User: The target is a bacterial phosphoesterase: MNPALLQNNRVDNKKGGVKIVVLSDTHIPQVAEELPSKIYDELKSADLLLHAGDITSLIFLKNLQKLVKEIKAVYGNMDELGLRKILPRKEVIKVNGFSIGLIHGWGAPSGLIDLAEKEFQEKKPDIIIFGHSHQPLSLNKNGILFFNPGSPTDKVFSGENSYGIILIDDRIDAKIVRL

The starting minibinder is: SLSEIIDELLKIMDKIFKLIREAYKLWEKASKGEKEKIKNLIQFLYDLYDFVDDIRKKVAKLQ

Here is the predicted structure of the unmutated complex.
């Protein structure tokens, strides 16, 4: 079974918690040919990879699928049409009883938090993961953790490359890791 | 046909992607002063990609 095509949106119950690697705006191969090697090392121990969009090629997504146990991704505005046809615009994933909203986002960076909150207003997740701005962010608002991992590859619009690590056991521990 | 128009729009988007990749290579090698101009070029190319994609979506809705 292809990990990227998992039939349920649930990752539960590992002793020591669930390790999630969070990527966004990788833009491979448009911006870079590969991820920084540190991220490939992170993926070896990850239980789940979440990608918030702008991947941007199907080939790269397939390569990521081979490296991790489970992957969930949404499409962004720069993703190849083939990815937009097979990936959702937004997703909700459940991990150890917590819910994670995943969306790429659009428009101006200053509006992304409000946009993301509105997109999941029917049932508020514990975390909303988004991308688009290439700017890392971790902010609690209205009982939701808003989390943008930044871009691990874009040196032009991101002042400092980054990715995310989220550990979920009986609580959520989310970190931006700067490269 | 509308399908043929969509195919041509997709080809244009692919060419814009390739231009963005080339512009990133230029940015990497550019002097500090030139980097800002190339960054503006990359932004224009992203905007152009989005504009062509919007046209594609409108044509697709006619089907």
């Amino acid at each position: 079974m292809n990990p990227a095509l998992l039939q349920n949106n649930r990752v539960d119950n590992k002793k020591g918690g669930v390790k999630i690697v969070v990527l966004s705006d990788t833009h491979i191969p448009q911006v870079a040919e590969e991820l920084p090697s540190k991220i490939y090392d992170e993926l070896k121990s990850a239980d789940l990879l979440l990608h918030a969009g702008d991947i941007t090629s199907l080939i790269f997504l397939k390569n990521l699928q081979k490296l991790v146990k489970e992957i969930k991704a949404v499409y962004g505005n720069m993703d190849e049409l083939g990815l937009r046809k097979i990936l959702p615009r937004k997703e909700v994933i459940k991990v150890n009883g917590f819910s994670i909203g995943l969306i790429h986002g659009w428009g101006a960076p200053s509006g992304l938090i409000d946009l993301a909150e509105k997109e999941f207003q029917e049932k508020k997740p514990d975390i909303i993961i988004f991308g688009h701005s290439h700017q890392p962010l971790s902010l609690n608002k209205n009982g939701i953790l808003f989390f943008n991992p930044g871009s691990p590859t874009d040196k032009v619009f991101s002042g400092e490359n980054s990715y995310g690590i989220i550990l979920i056991d009986d609580r959520i521990d989310a970190k931006i890791v700067r490269l | 046909s509308l399908s043929e128009i969509i195919d041509e729009l997709l080809k244009i988007m692919d060419k814009i992607f390739k231009l963005i990749r080339e512009a990133y290579k230029l940015w990497e090698k550019a002097s500090k002063g030139e980097k800002e101009k190339i960054k503006n070029l990359i932004q224009f190319l992203y905007d152009l990609y989005d504009f062509v994609d919007d046209i594609r979506k409108k044509v697709a809705k006619l089907q």

Reply: All structures and binding effects discussed here are computed predictions, not experimental findings.

User: Is the binder's Leu10Val mutant a weaker or stronger partner for the target?

Reply: Stronger, the predictions say, so it becomes the baseline. Valine in the first helix still rests against target Leu81, while binder Met13 and Arg56 now reach that leucine and binder Phe17 meets target Glu80. The shorter side chain may let its neighbours settle closer.

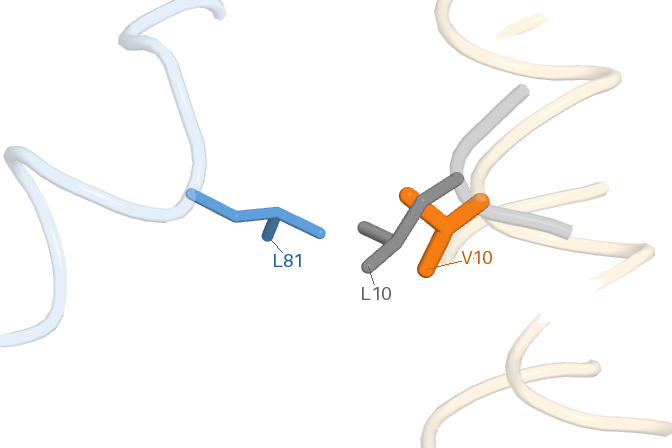
Leu10Val beside target Leu81, with the old side chain gray, the new one orange and the target blue. Only one of the repeated predictions is pictured each time, with dashes for its possible hydrogen bonds; the text counts only contacts that most of the models share.

User: Which binds more tightly, Arg56Tyr or the baseline?

Reply: They are predicted to be equivalent, so arginine stays. Tyrosine in the second helix keeps the contact with target Leu81 and removes a positive charge near target Arg84. That repulsion may cost little.

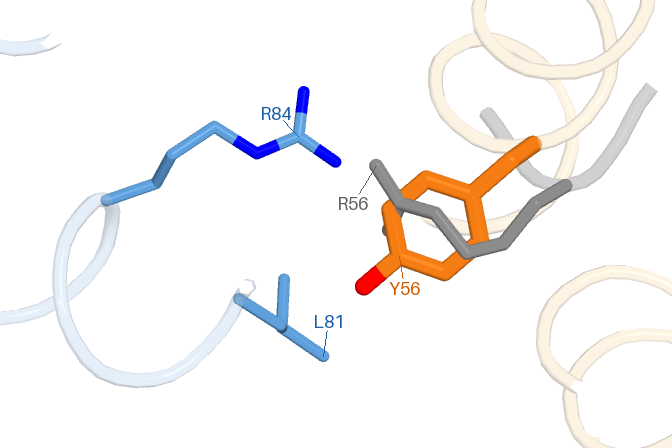
Arg56Tyr with target Leu81 and Arg84.

User: Is Phe44Met harmful or helpful to the complex?

Reply: Roughly neutral in the model, and it is not kept. Neither side chain at this second-helix position touches the target consistently. Binder Phe17 loses target Glu80, at no evident cost.

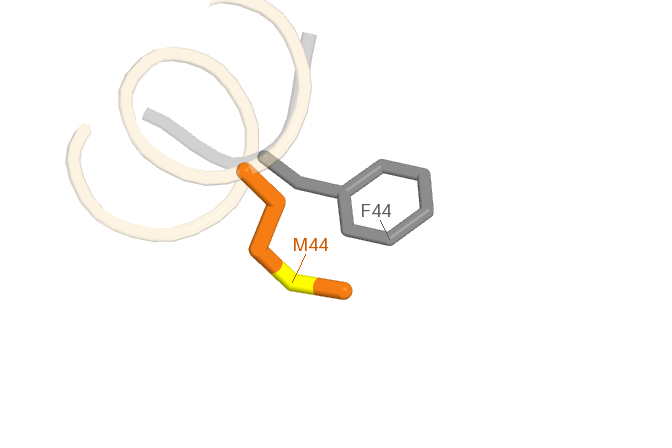
Phe44Met, with no target residue near enough to draw.

User: Do Phe17Met and Tyr46Phe together make a weaker or stronger partner?

Reply: A stronger one, by prediction, and both join the baseline. Residue 17 keeps target Met78 and trades Glu80 for Gln30, while binder Met13 leaves target Leu81. Residue 46 still lies against target Met78 and Phe157. Flexible methionine and a ring without its hydroxyl may suit this greasy patch, though their contributions cannot be separated.

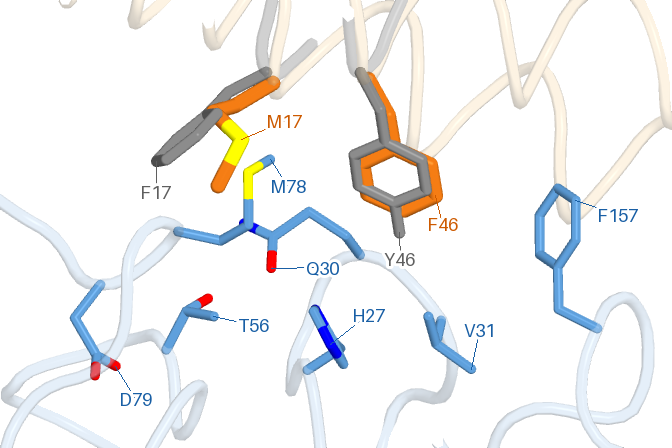
Phe17Met and Tyr46Phe among target residues including Gln30, Met78 and Phe157.

User: Compare Tyr24Val with the baseline: which holds the target more tightly?

Reply: Neither, in the predictions, so tyrosine remains. Valine in the first helix preserves the nonpolar contacts with target Val31 and Val156 but gives up Asp154, including a hydrogen bond. That bond appears dispensable.

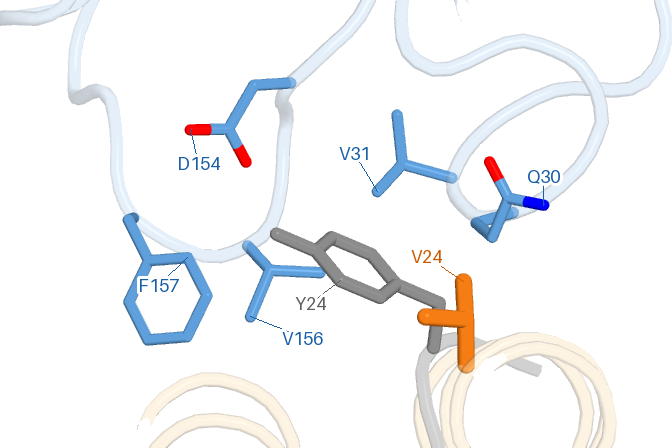
Tyr24Val near target Val31, Asp154 and Val156.

User: Does Val10Ala harm or help?

Reply: The computed effect is about neutral, and valine stays. Alanine only grazes target Leu81, but binder Met13 returns to that leucine and binder Met17 reaches target Thr56. Neighbours seem to compensate for a small residue here.

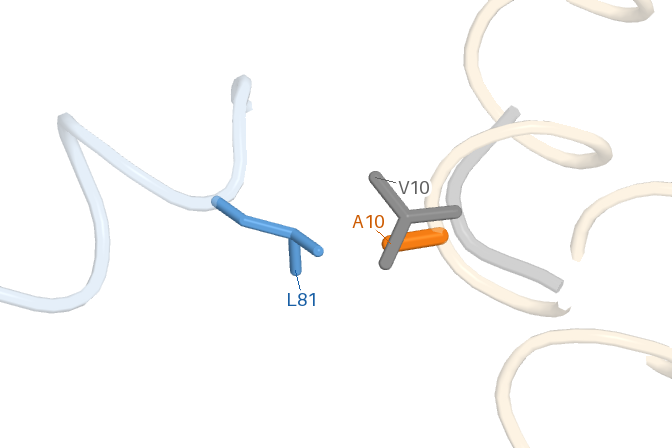
Val10Ala beside target Leu81.

User: Is the mutant with Arg21Phe and Glu28Arg a weaker or stronger partner?

Reply: Much weaker, according to the model, so both first-helix mutations are dropped. Phenylalanine keeps Arg21's contacts with target Pro29 and Gln30 but cannot form its salt bridge to Glu33. Glu28 only brushed target Lys155, whereas arginine there hydrogen-bonds to the backbone of target Val31. The lost bridge is a plausible cause, but the charge reversal at 28 could also matter.

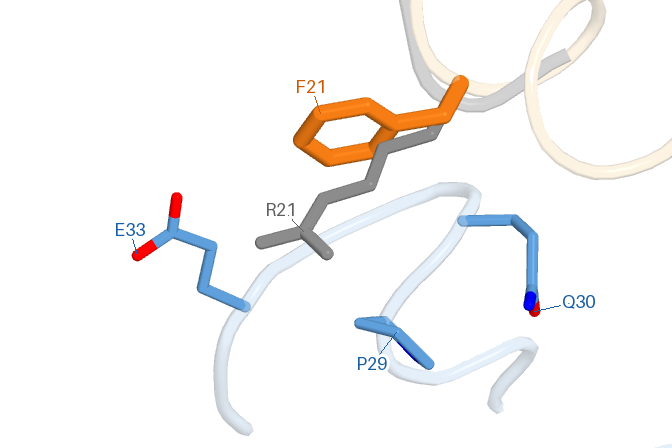
Arg21Phe with target Pro29, Gln30 and Glu33.

User: Which binds more tightly, the baseline or a mutant with Lys39His and Asp53Glu?

Reply: The baseline, by a wide predicted margin, and it stands. In its second helix, Lys39 lies against target Val156 and Phe157, and Asp53 forms a salt bridge with target Arg84. The mutant cannot be placed reliably on the target, so its contacts are unknown and neither mutation can be singled out.

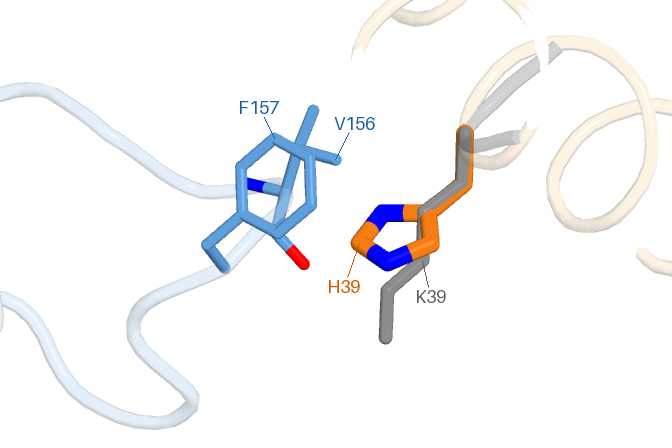
Lys39His laid onto the earlier design's pose, near target Val156 and Phe157.

User: Is Tyr24Phe harmful or helpful?

Reply: It is predicted to be harmful and is discarded. Phenylalanine keeps target Val31 and Val156 and loses Asp154. Valine did the same without penalty, so the missing hydrogen bond alone does not explain this result.

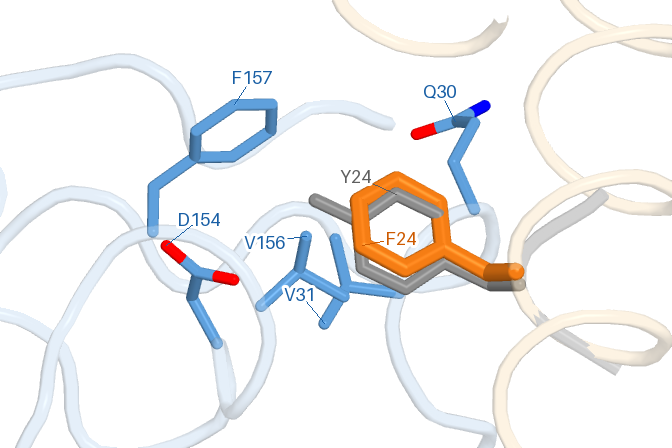
Tyr24Phe near target Val31, Asp154 and Val156.

User: Do Asp14Lys and Tyr49His make a weaker or stronger partner?

Reply: Stronger, as modelled, and both are carried forward. Residue 14, in the first helix, has no lasting target contact before or after. In the second helix, His49 keeps target Met78 but loses tyrosine's hydrogen bond to Arg84. Binder Met17 gains target Thr56, and binder Phe46 gains target His27. The smaller ring may allow closer seating, or the charge change at 14 may help.

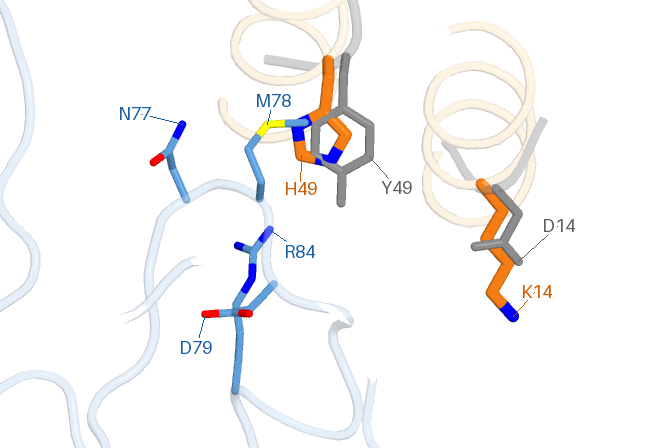
Asp14Lys and Tyr49His, with target residues including Met78 and Arg84.

User: Set Met17Thr with Gln43Leu against the baseline: which binds more tightly?

Reply: The baseline is expected to, so neither is adopted. Threonine keeps target Gln30 but loses Thr56 and Met78, while leucine in the second helix touches target Phe157 as glutamine did. The shorter reach at 17 is the likelier cause, though it is not tested alone.

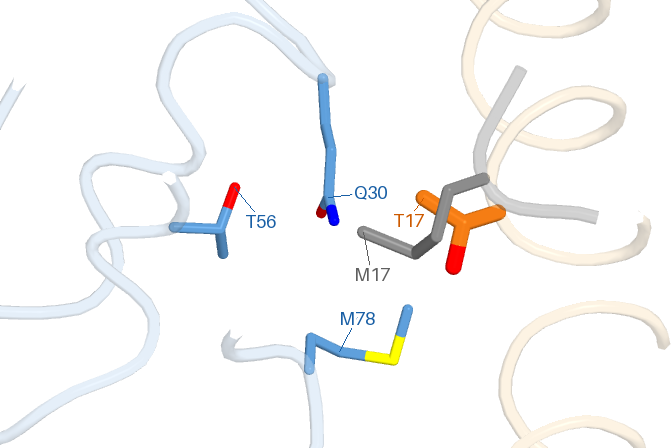
Met17Thr with target Gln30, Thr56 and Met78.

User: Is His49Val harmful or helpful to the complex?

Reply: Harmful, the model suggests, so histidine stays. Valine still touches target Met78, but binder Met17 slips off target Thr56. A compact ring may support this region better than a short, branched side chain.

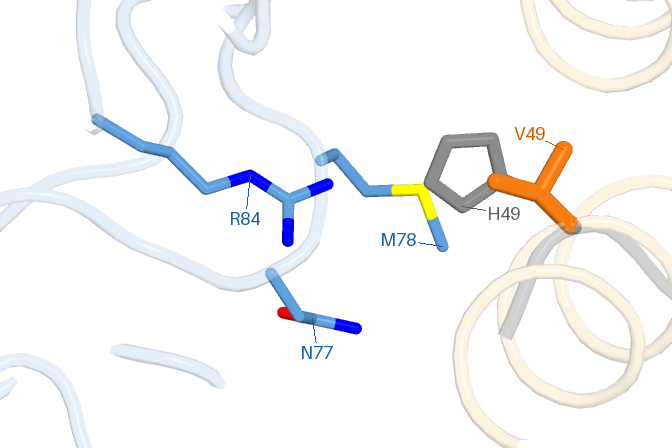
His49Val near target Asn77, Met78 and Arg84.

User: Is Asp53Phe a weaker or stronger partner?

Reply: Far weaker in the predictions, and it is set aside. The ring leans on target Asn77 and Arg84, but the salt bridge to Arg84 is gone. Binder Lys57 no longer sits near that like-charged arginine, yet this apparently cannot make up for the lost charge pair.

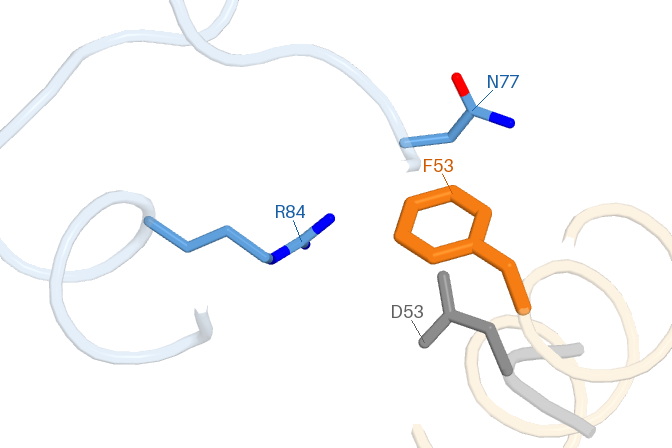
Asp53Phe with target Asn77 and Arg84.

User: Which binds more tightly, the baseline or Ile42Leu with Asp50Asn?

Reply: They look equivalent in the model, and the baseline is unchanged. Both second-helix mutations preserve their contacts: leucine covers target Val156 and Phe157 as isoleucine did, and asparagine keeps the hydrogen bond to target Asn77.

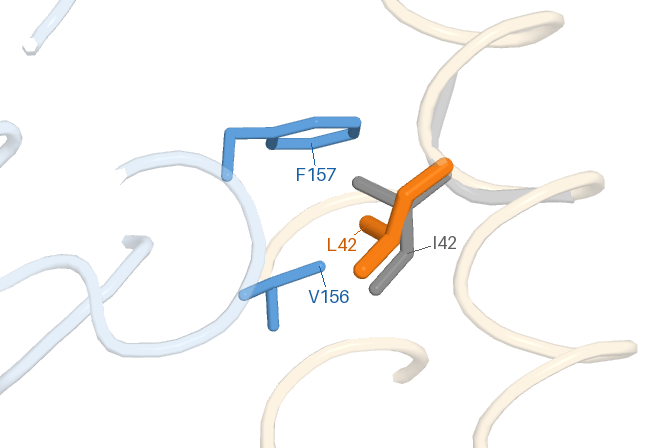
Ile42Leu against target Val156 and Phe157.

User: Does Asp50Asn alone harm or help?

Reply: It is predicted to be neutral, so aspartate stays. The hydrogen bond to target Asn77 persists, suggesting that it needs a polar group but no charge. This also implies that Ile42Leu has little effect.

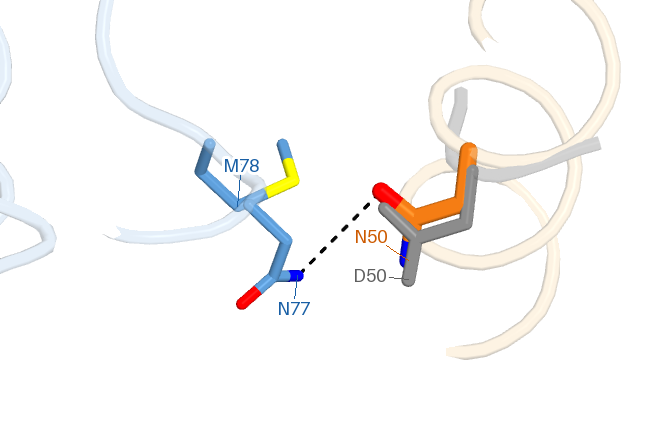
Asp50Asn near target Asn77 and Met78.

User: Is Arg21Val a weaker or stronger partner?

Reply: Weaker, by prediction, so arginine is retained. Valine keeps target Gln30 but loses Pro29 and the Glu33 salt bridge, and binder Met17 comes away from target Gln30 and Thr56. Both replacements tried at 21 remove that bridge, which suggests that arginine's reach and charge matter.

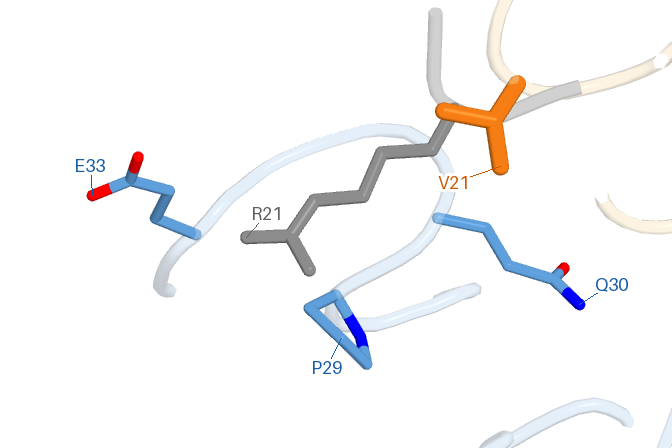
Arg21Val with target Pro29, Gln30 and Glu33.

User: Which design comes out best overall?

Reply: The one carrying Leu10Val, Asp14Lys, Phe17Met, Tyr46Phe and Tyr49His. It has a confidently modelled interface and is predicted to bind far better than the starting design.

Its sequence is: SLSEIIDELVKIMKKIMKLIREAYKLWEKASKGEKEKIKNLIQFLFDLHDFVDDIRKKVAKLQ

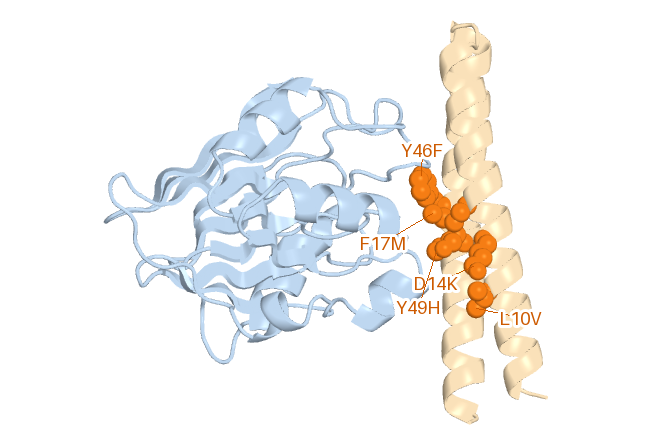
The final complex, with the target pale blue, the binder pale orange and side chains that differ from the start as orange spheres.

User: What does this target want from a binder?

Reply: The predictions favor a largely nonpolar centre flanked by salt bridges. Binder Met17, Phe46 and His49 gather around target Met78, pointing to a long, flexible side chain at 17 and rings at 46 and 49. Binder Arg21 pairs with target Glu33, and binder Asp53 with target Arg84.

The target's loop from Asp154 to Phe157 is covered by binder Tyr24, Trp27, Lys39, Ile42, Gln43 and Phe46. Tyrosine or valine serves at 24, and isoleucine or leucine at 42. A small nonpolar residue at 10 suits target Leu81, and aspartate or asparagine at 50 suits target Asn77.

The predictions argue against nonpolar replacements at 21 or 53, phenylalanine at 24 and valine at 49. Met17Thr with Gln43Leu, and Lys39His with Asp53Glu, are also best avoided, though the evidence concerns only those pairs.